Designing a nanobody against an Aeromicrobium N-acetyltransferase domain

A tryptophan on a helix is the landmark of this site on an N-acetyltransferase domain-containing protein from Aeromicrobium. Nearby lie a phenylalanine, a strand and a glycine-rich loop leading into another helix. All structures and outcomes here come from computation, not from an assay.

Target: MAEIVTDRPADRRFELHVDGVLAGYVDYRVSGSEYALPHTRVLDQFGGRGLGTVLVVGALEQIAEQGGQVLPYCSFVPWVMRDRPDLAALVPEARRAEFGL

Starting nanobody: QVQLVESGGGLVQAGGSLRLSCAASGSLSGIDSVGWYRQAPGKQRDFLAVIFDFGDTYYADSVKGRFTISRDNAKNTAYLQMNSLKVEDTAVYYCAANRERNFNYRYWGQGTQVTVSS

Predicted structure:
């Protein structure tokens, strides 16, 4: 098992595991189908490997599969979205300017 | 409070290399990203690169493959390695830091001049 992003609803976060070891997470609050993403963490021992991007892309793709929307309050998530216009589209159009999208 | 000091600028011939440094002082916890920007005379300040505390990076298309951002967390310093420099890279280079994962708060350095001669 390499890099797996898993939704953990009981903990209200998406988790990245690398070879079964927790490497990072994106916290969320969800109302209906709208996910507020206030915080992204990559654990220190996994830093410098591009795993923050893997984690966020995986989380956003899972939200997109559910037809959900995203409010990316975490400063890292909008940077991922600038490289992925298809994922930036998850942000409600009226709110995109607020996040620099 | 974060204070940023850039260094490593100077005069270099086209095709050459420079490494810029951005030393951060003050409170060290909560700095989530450091970015590099540049401003040529009469132009707007342009984004170049950003590195996050967990090491992920993003680059402007104009510098991908030529510039590399890195950071040394033990020294609270970020670096911009600039290779294959062109005359159009001549500008004042600034570093900027975001604190506490706050999208709207950014601290700027004073800038360092890079001049690329043909």
């Amino acid at each position: 098992m390499a890099e797996i992003v898993t939704d953990r609803p009981a903990d209200r976060r998406f988790e990245l595991h690398v070879d079964g070891v927790l490497a990072g997470y994106v916290d969320y609050r969800v109302s209906g189908s709208e996910y507020a993403l206030p915080h992204t963490r990559v654990l220190d021992q996994f830093g410098g490997r591009g795993l923050g991007t893997v984690l966020v892309v995986g989380a956003l793709e899972q939200i997109a599969e559910q037809g959900g929307q995203v409010l990316p309050y975490c400063s890292f998530v909008p940077w991922v979205m600038r490289d992925r216009p298809d994922l930036a589209a998850l942000v409600p159009e009226a709110r995109r300017a607020e996040f620099g999208l | 409070q974060v204070q940023l000091v850039e260094s490593g600028g100077g005069l270099v011939q086209a095709g050459g290399s420079l490494r810029l440094s951005c030393a951060a002082s003050g409170s060290l916890s909560g700095i989530d990203s450091v970015g590099w920007y540049r401003q040529a005379p009469g132009k707007q300040r342009d984004f170049l690169a950003v590195i996050f505390d967990f090491g992920d990076t993003y680059y402007a298309d104009s510098v991908k493959g030529r510039f590399t951002i890195s950071r040394d967390n033990a020294k609270n310093t970020a670096y911009l390695q600039m290779n294959s420099l062109k005359v159009e890279d001549t500008a004042v280079y600034y570093c900027a830091a975001n604190r506490e994962r706050n999208f709207n708060y950014r601290y700027w350095g004073q800038g360092t001049q890079v001049t690329v001669s043909s």

Numbering runs sequentially along each chain, without an antibody scheme. Every swap is in the nanobody, and each variant is made from and compared with the working design, the best so far.

Problem: What is the predicted net effect of F52→N, in CDR2, on binding?

Solution: A net loss. F52 rests against target F76 and W79, whereas the asparagine variant has no reliable pose. A small polar amide is probably a poor partner for these aromatic rings. F52 stays.

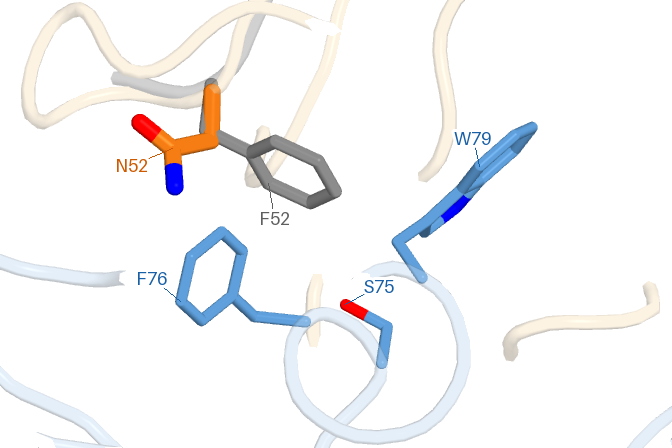
F52→N laid onto the earlier pose by target S75, F76 and W79, with the old side chain gray, the new orange and target residues blue. The close-ups each come from a single predicted structure, whose polar contacts are dashed; the text goes by what most predictions agree on, which may be fewer bonds.

Problem: After G55→Y in CDR2 and F103→Y in CDR3, how well is the nanobody expected to bind?

Solution: Probably better than before. Position 55 only grazes target G48 either way. Position 103 keeps target F99 and trades G100 for S75 and E98, while binder D56 loses its hold on target T53 and F76. These contacts do not explain the gain or single out either swap. Both enter the working design.

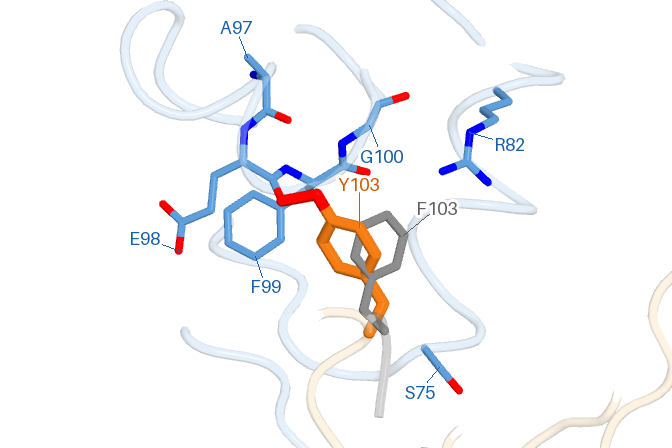
F103→Y near target S75, E98, F99 and G100.

Problem: Is predicted binding lost with D56→E, in CDR2?

Solution: No, it rises greatly. Aspartate hydrogen-bonds to the backbone of target G50 and G52. Glutamate bonds to the backbone of target L51, G52 and T53 and to the T53 side chain, and lies against G50, G52 and F76. Its extra length likely seats the carboxylate at the start of the helix, where exposed amides welcome negative charge. Although binder Y58 loses its bond to target T53, E56 is carried forward.

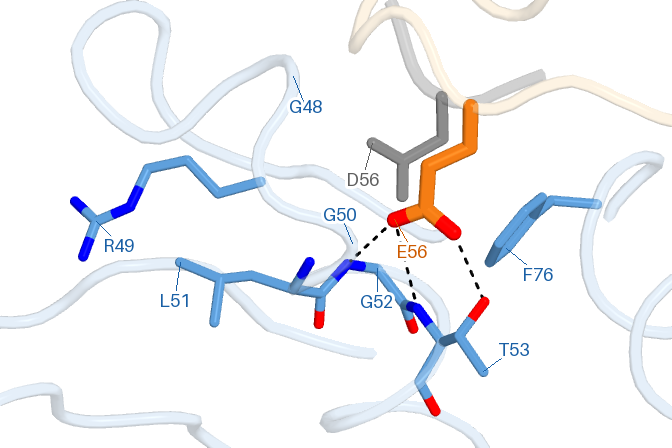
D56→E beside target G50, L51, G52, T53 and F76.

Problem: How should the E56→D, Y103→F variant rank against the working design in predicted binding?

Solution: Far below it. Aspartate retreats to the backbone of the target's G48–G52 stretch, giving up T53 and F76. F103 keeps target S75 and F99 and adds P78. Since the opposite swap at 56 helped so much alone, the shorter acid is the likely cause. Neither swap is kept.

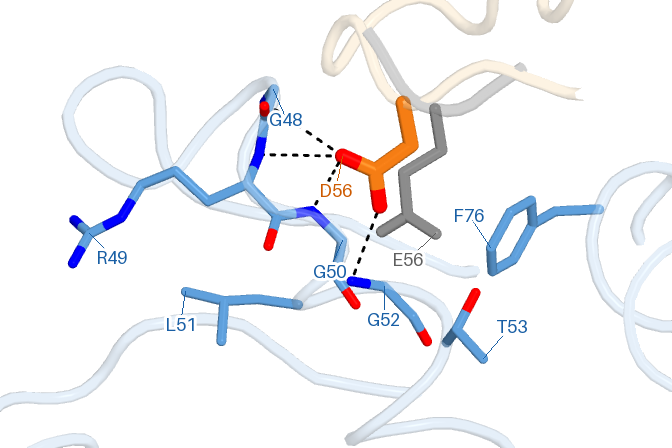
E56→D along target G48–T53, with F76.

Problem: Predict the effect of F52→L on complex formation.

Solution: It is predicted to be strongly disfavored. F52 contacts target S75, F76 and W79, but with leucine the model cannot settle on a pose. Hydrophobicity alone seems insufficient, and a flat ring may be needed. The variant is dropped.

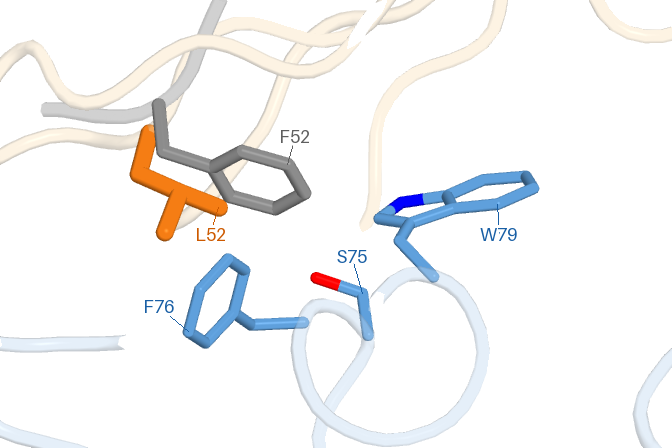
F52→L near target S75, F76 and W79.

Problem: What is the computed net effect of D32→S, in CDR1, together with F52→S?

Solution: A large loss in binding, with no dependable pose. D32 only brushes target S75, whereas F52 covers the aromatic patch. Losing that ring probably suffices, though the pair cannot be separated here. Both are discarded.

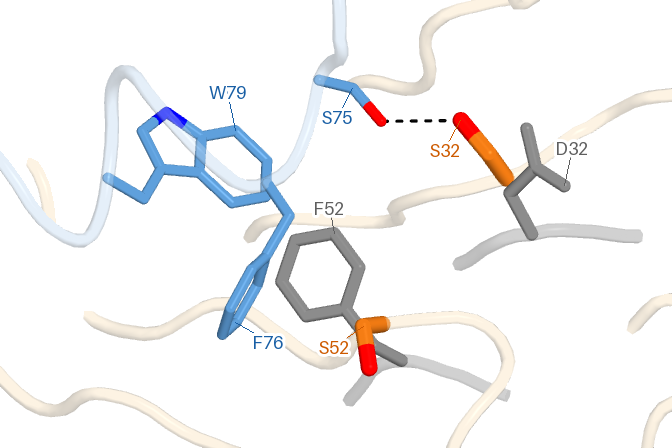
F52→S and D32→S near target S75, F76 and W79.

Problem: After Y103→R, how well is the nanobody predicted to bind?

Solution: About as well as before. Tyrosine touches target S75 and F99. Arginine keeps S75 and turns to target Y73, contacting it and bonding to its backbone. The new contacts may simply offset the old, and Y103 remains.

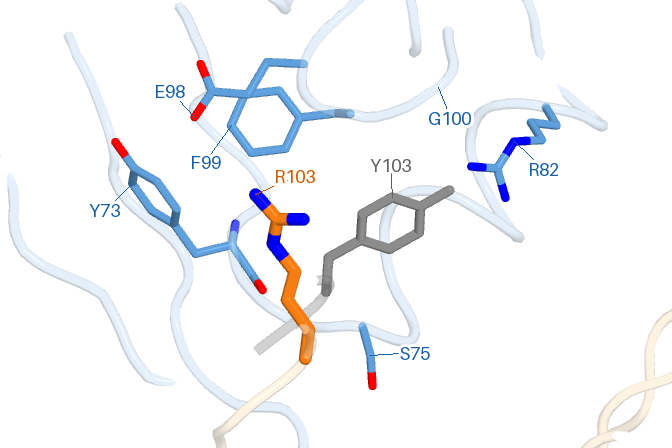
Y103→R among target Y73, S75 and F99.

Problem: Is modelled binding lost with Y58→I, in CDR2?

Solution: Yes, it declines sharply. Both residues meet target W79, but binder F52 loses target S75, and binder E56 loses its bond to the target L51 backbone. A branched side chain may support these neighbors less well than a ring does. Y58 stays.

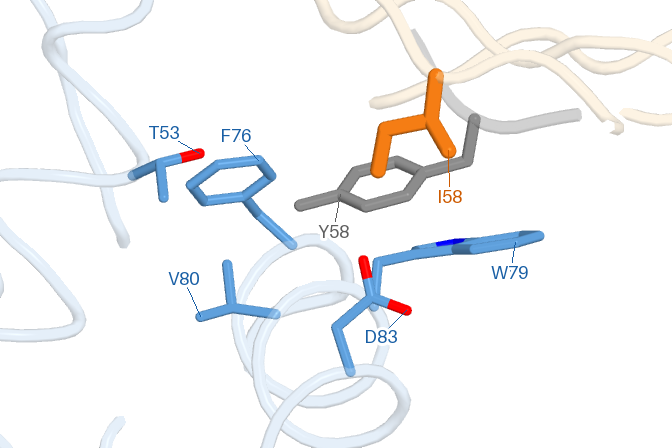
Y58→I near target T53, F76, W79 and D83.

Problem: Where should the E56→D, Y58→R variant rank in predicted binding?

Solution: Below the working design. R58 keeps target W79, bonds to T53 and forms a salt bridge with D83. However, D56 again falls short of target T53 and F76, which probably outweighs those additions. The pair is set aside.

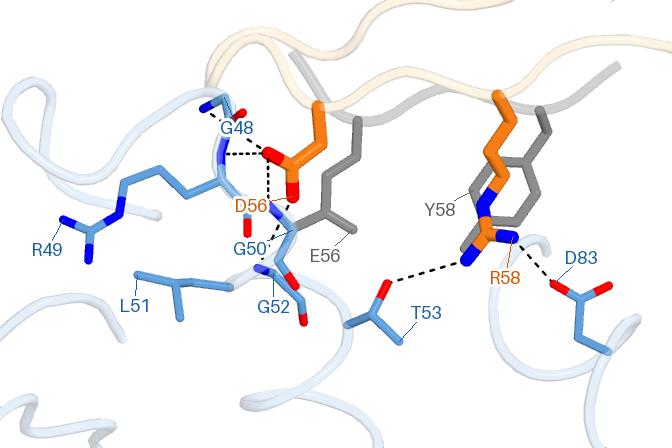
E56→D and Y58→R with target G48–T53 and D83.

Problem: Predict the effect of E56→D with Y103→L on complex formation.

Solution: It is expected to be strongly disfavored. L103 retains target S75 and F99 and adds P78, while D56 reaches only G50 and G52. Binder Y58 regains its bond to target T53, apparently too little compensation for the shortened acid. The working design is unchanged.

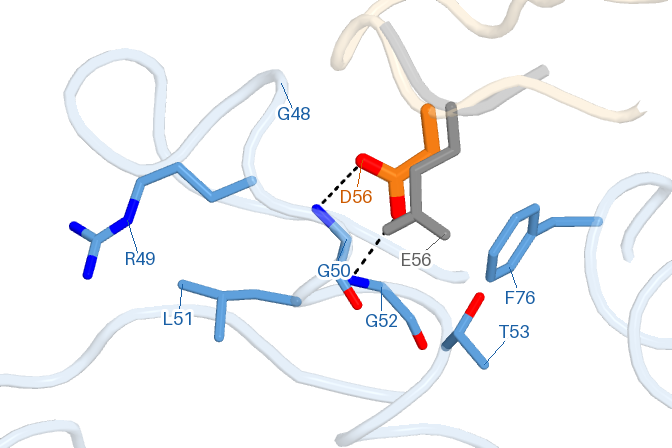
E56→D by target G50, G52, T53 and F76.

Problem: What net effect on binding is predicted for D32→Y with V50→I, in CDR2?

Solution: A net gain. Where aspartate skims target S75, tyrosine lies against C74 and F76 and bonds to the backbone of strand residue T40. Position 50 meets target W79 either way. The new contacts point toward Y32, but neither swap is tested alone. Both are adopted.

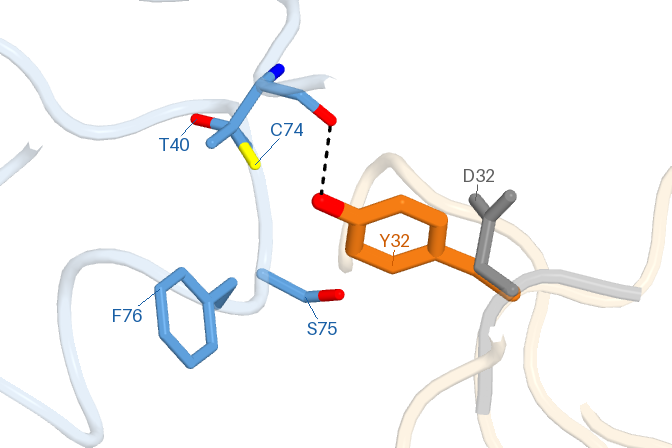
D32→Y with target T40, C74, S75 and F76.

Problem: After R101→N and Y103→V, both in CDR3, how well should the nanobody bind?

Solution: About as well as before, by prediction. R101 sits near the like charge of target R29, whereas asparagine bonds to target H39 and the P38 backbone. Position 103 trades target Y73 for S75. The contacts do not show why these new bonds bring no gain. Neither swap is retained.

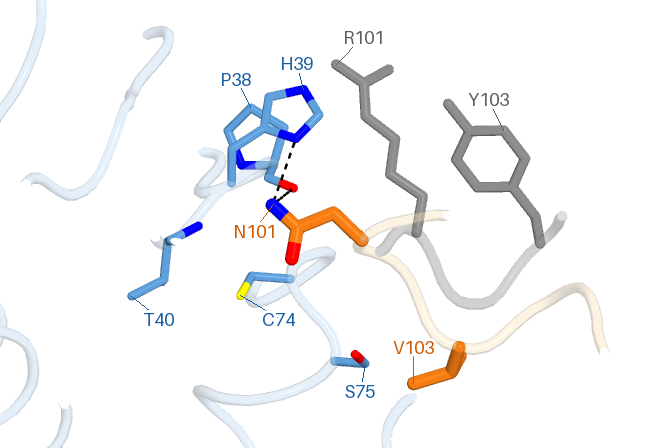
R101→N and Y103→V near target P38, H39 and S75, with the old binder laid onto the new pose.

Problem: Is predicted binding lost with F52→A and F54→Y, both in CDR2?

Solution: Yes, it falls steeply, and no pose is trustworthy. In the working design, F54 contacts target V42 and F76 and forms a backbone bond with G48. Removing the F52 ring could account for the result, so the added hydroxyl at 54 cannot be judged. Both phenylalanines stay.

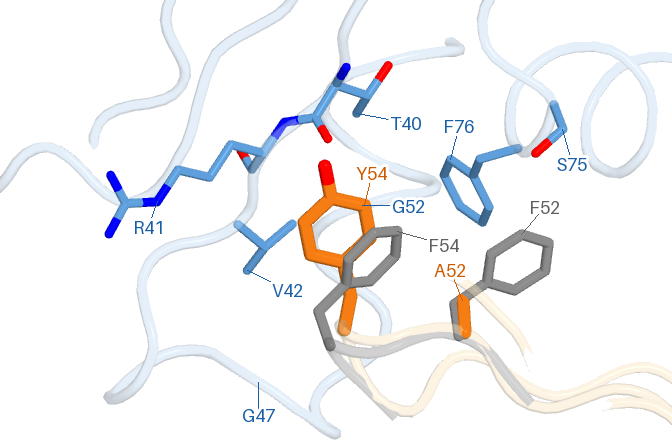
F54→Y and F52→A laid onto the earlier pose near target V42, G52 and F76.

Problem: How should the variant with Y32→F and, in CDR3, E100→L rank in computed binding?

Solution: Below the working design. F32 keeps target C74 and F76 but has no hydroxyl for the T40 backbone. In this comparison E100 bonds to target H39, T40 and S75, while leucine finds no lasting contact. Either loss of polar contacts could be responsible, and both swaps are dropped.

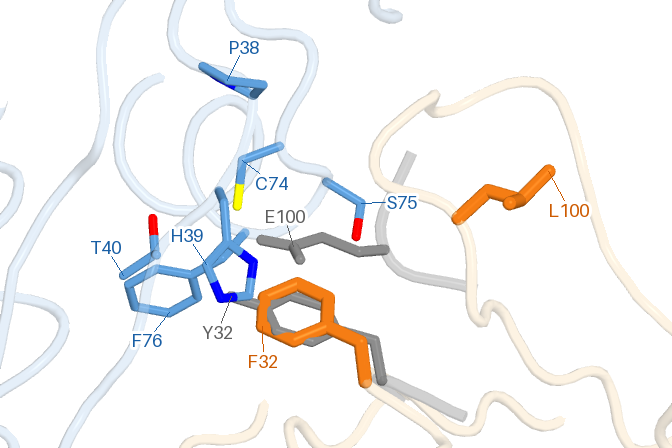
Y32→F and E100→L among target H39, T40, C74, S75 and F76.

Problem: Predict the effect of R101→A on complex formation.

Solution: It is predicted to be favored. The charge near target R29 disappears, and alanine nestles against H39 and C74, its backbone bonding to S75. Binder Y103 gains a bond to target W79, though binder Y32 loses F76. Asparagine also removes the charge, with no gain alongside Y103→V, so small size may matter too. A101 joins the working design.

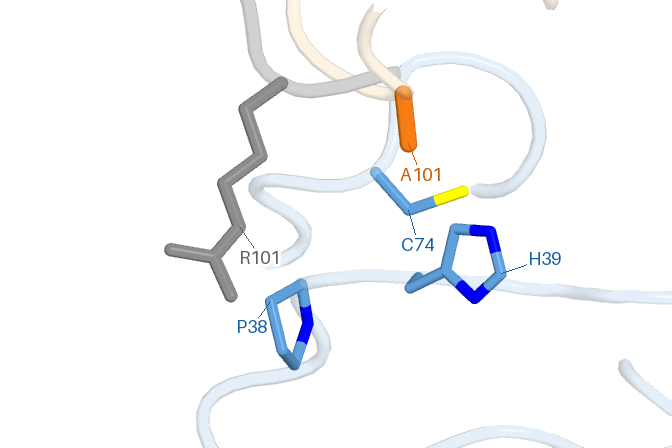
R101→A by target P38, H39 and C74, with the old binder laid onto the new pose.

Problem: What is the modelled net effect of Y58→H with Y103→D on binding?

Solution: No net effect. H58 keeps target W79 but loses F76, and D103 gives up target S75 and W79 with no stable replacement. This suggests that 103 is dispensable and that a smaller ring can serve at 58. Both tyrosines remain.

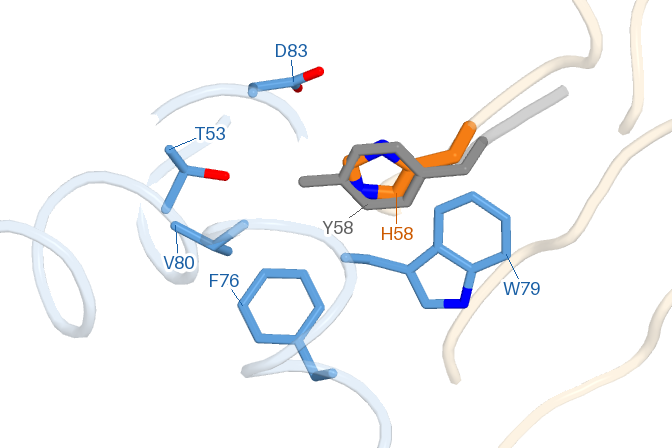
Y58→H near target F76, W79 and D83.

Problem: After F52→W and Y58→L, how well is the nanobody expected to bind?

Solution: Probably far less well than before. W52 keeps target F76 and W79 but loses S75, and L58 keeps only W79. Binder A101 also loses target C74, and binder Y103 its bond to W79. The bulkier ring, the aliphatic residue at 58 or both may be responsible. Neither is kept.

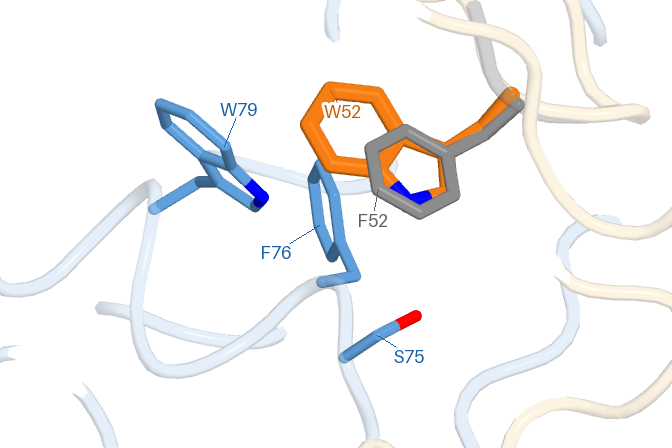
F52→W with target S75, F76 and W79.

The best design overall carries D32→Y, V50→I, G55→Y, D56→E, R101→A and F103→Y. It has a confidently modelled interface and is predicted to bind far better than the start.

Final nanobody: QVQLVESGGGLVQAGGSLRLSCAASGSLSGIYSVGWYRQAPGKQRDFLAIIFDFYETYYADSVKGRFTISRDNAKNTAYLQMNSLKVEDTAVYYCAANREANYNYRYWGQGTQVTVSS

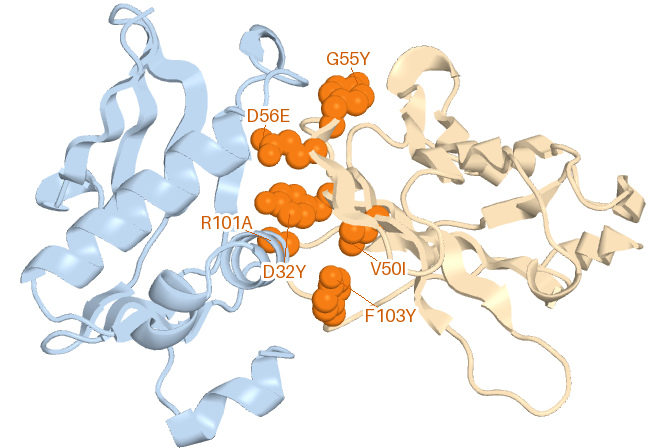
The final complex, with the target pale blue, the binder pale orange and side chains that differ from the start as orange spheres.

The predictions favor covering target F76 and W79 with binder F52 and a ring at 58, flanked by F54, I50 and framework F47. They favor glutamate at 56, long enough to reach the helix beginning at target L51, and alanine at 101 against target H39 and C74. Tyrosine at 32, reaching the target T40 backbone, also appears useful, although it is only changed alongside other swaps. Position 103 tolerates varied side chains. The choices to avoid, on these predictions, are nonaromatic residues at 52, aspartate at 56, isoleucine and possibly leucine at 58, and arginine at 101 near target R29.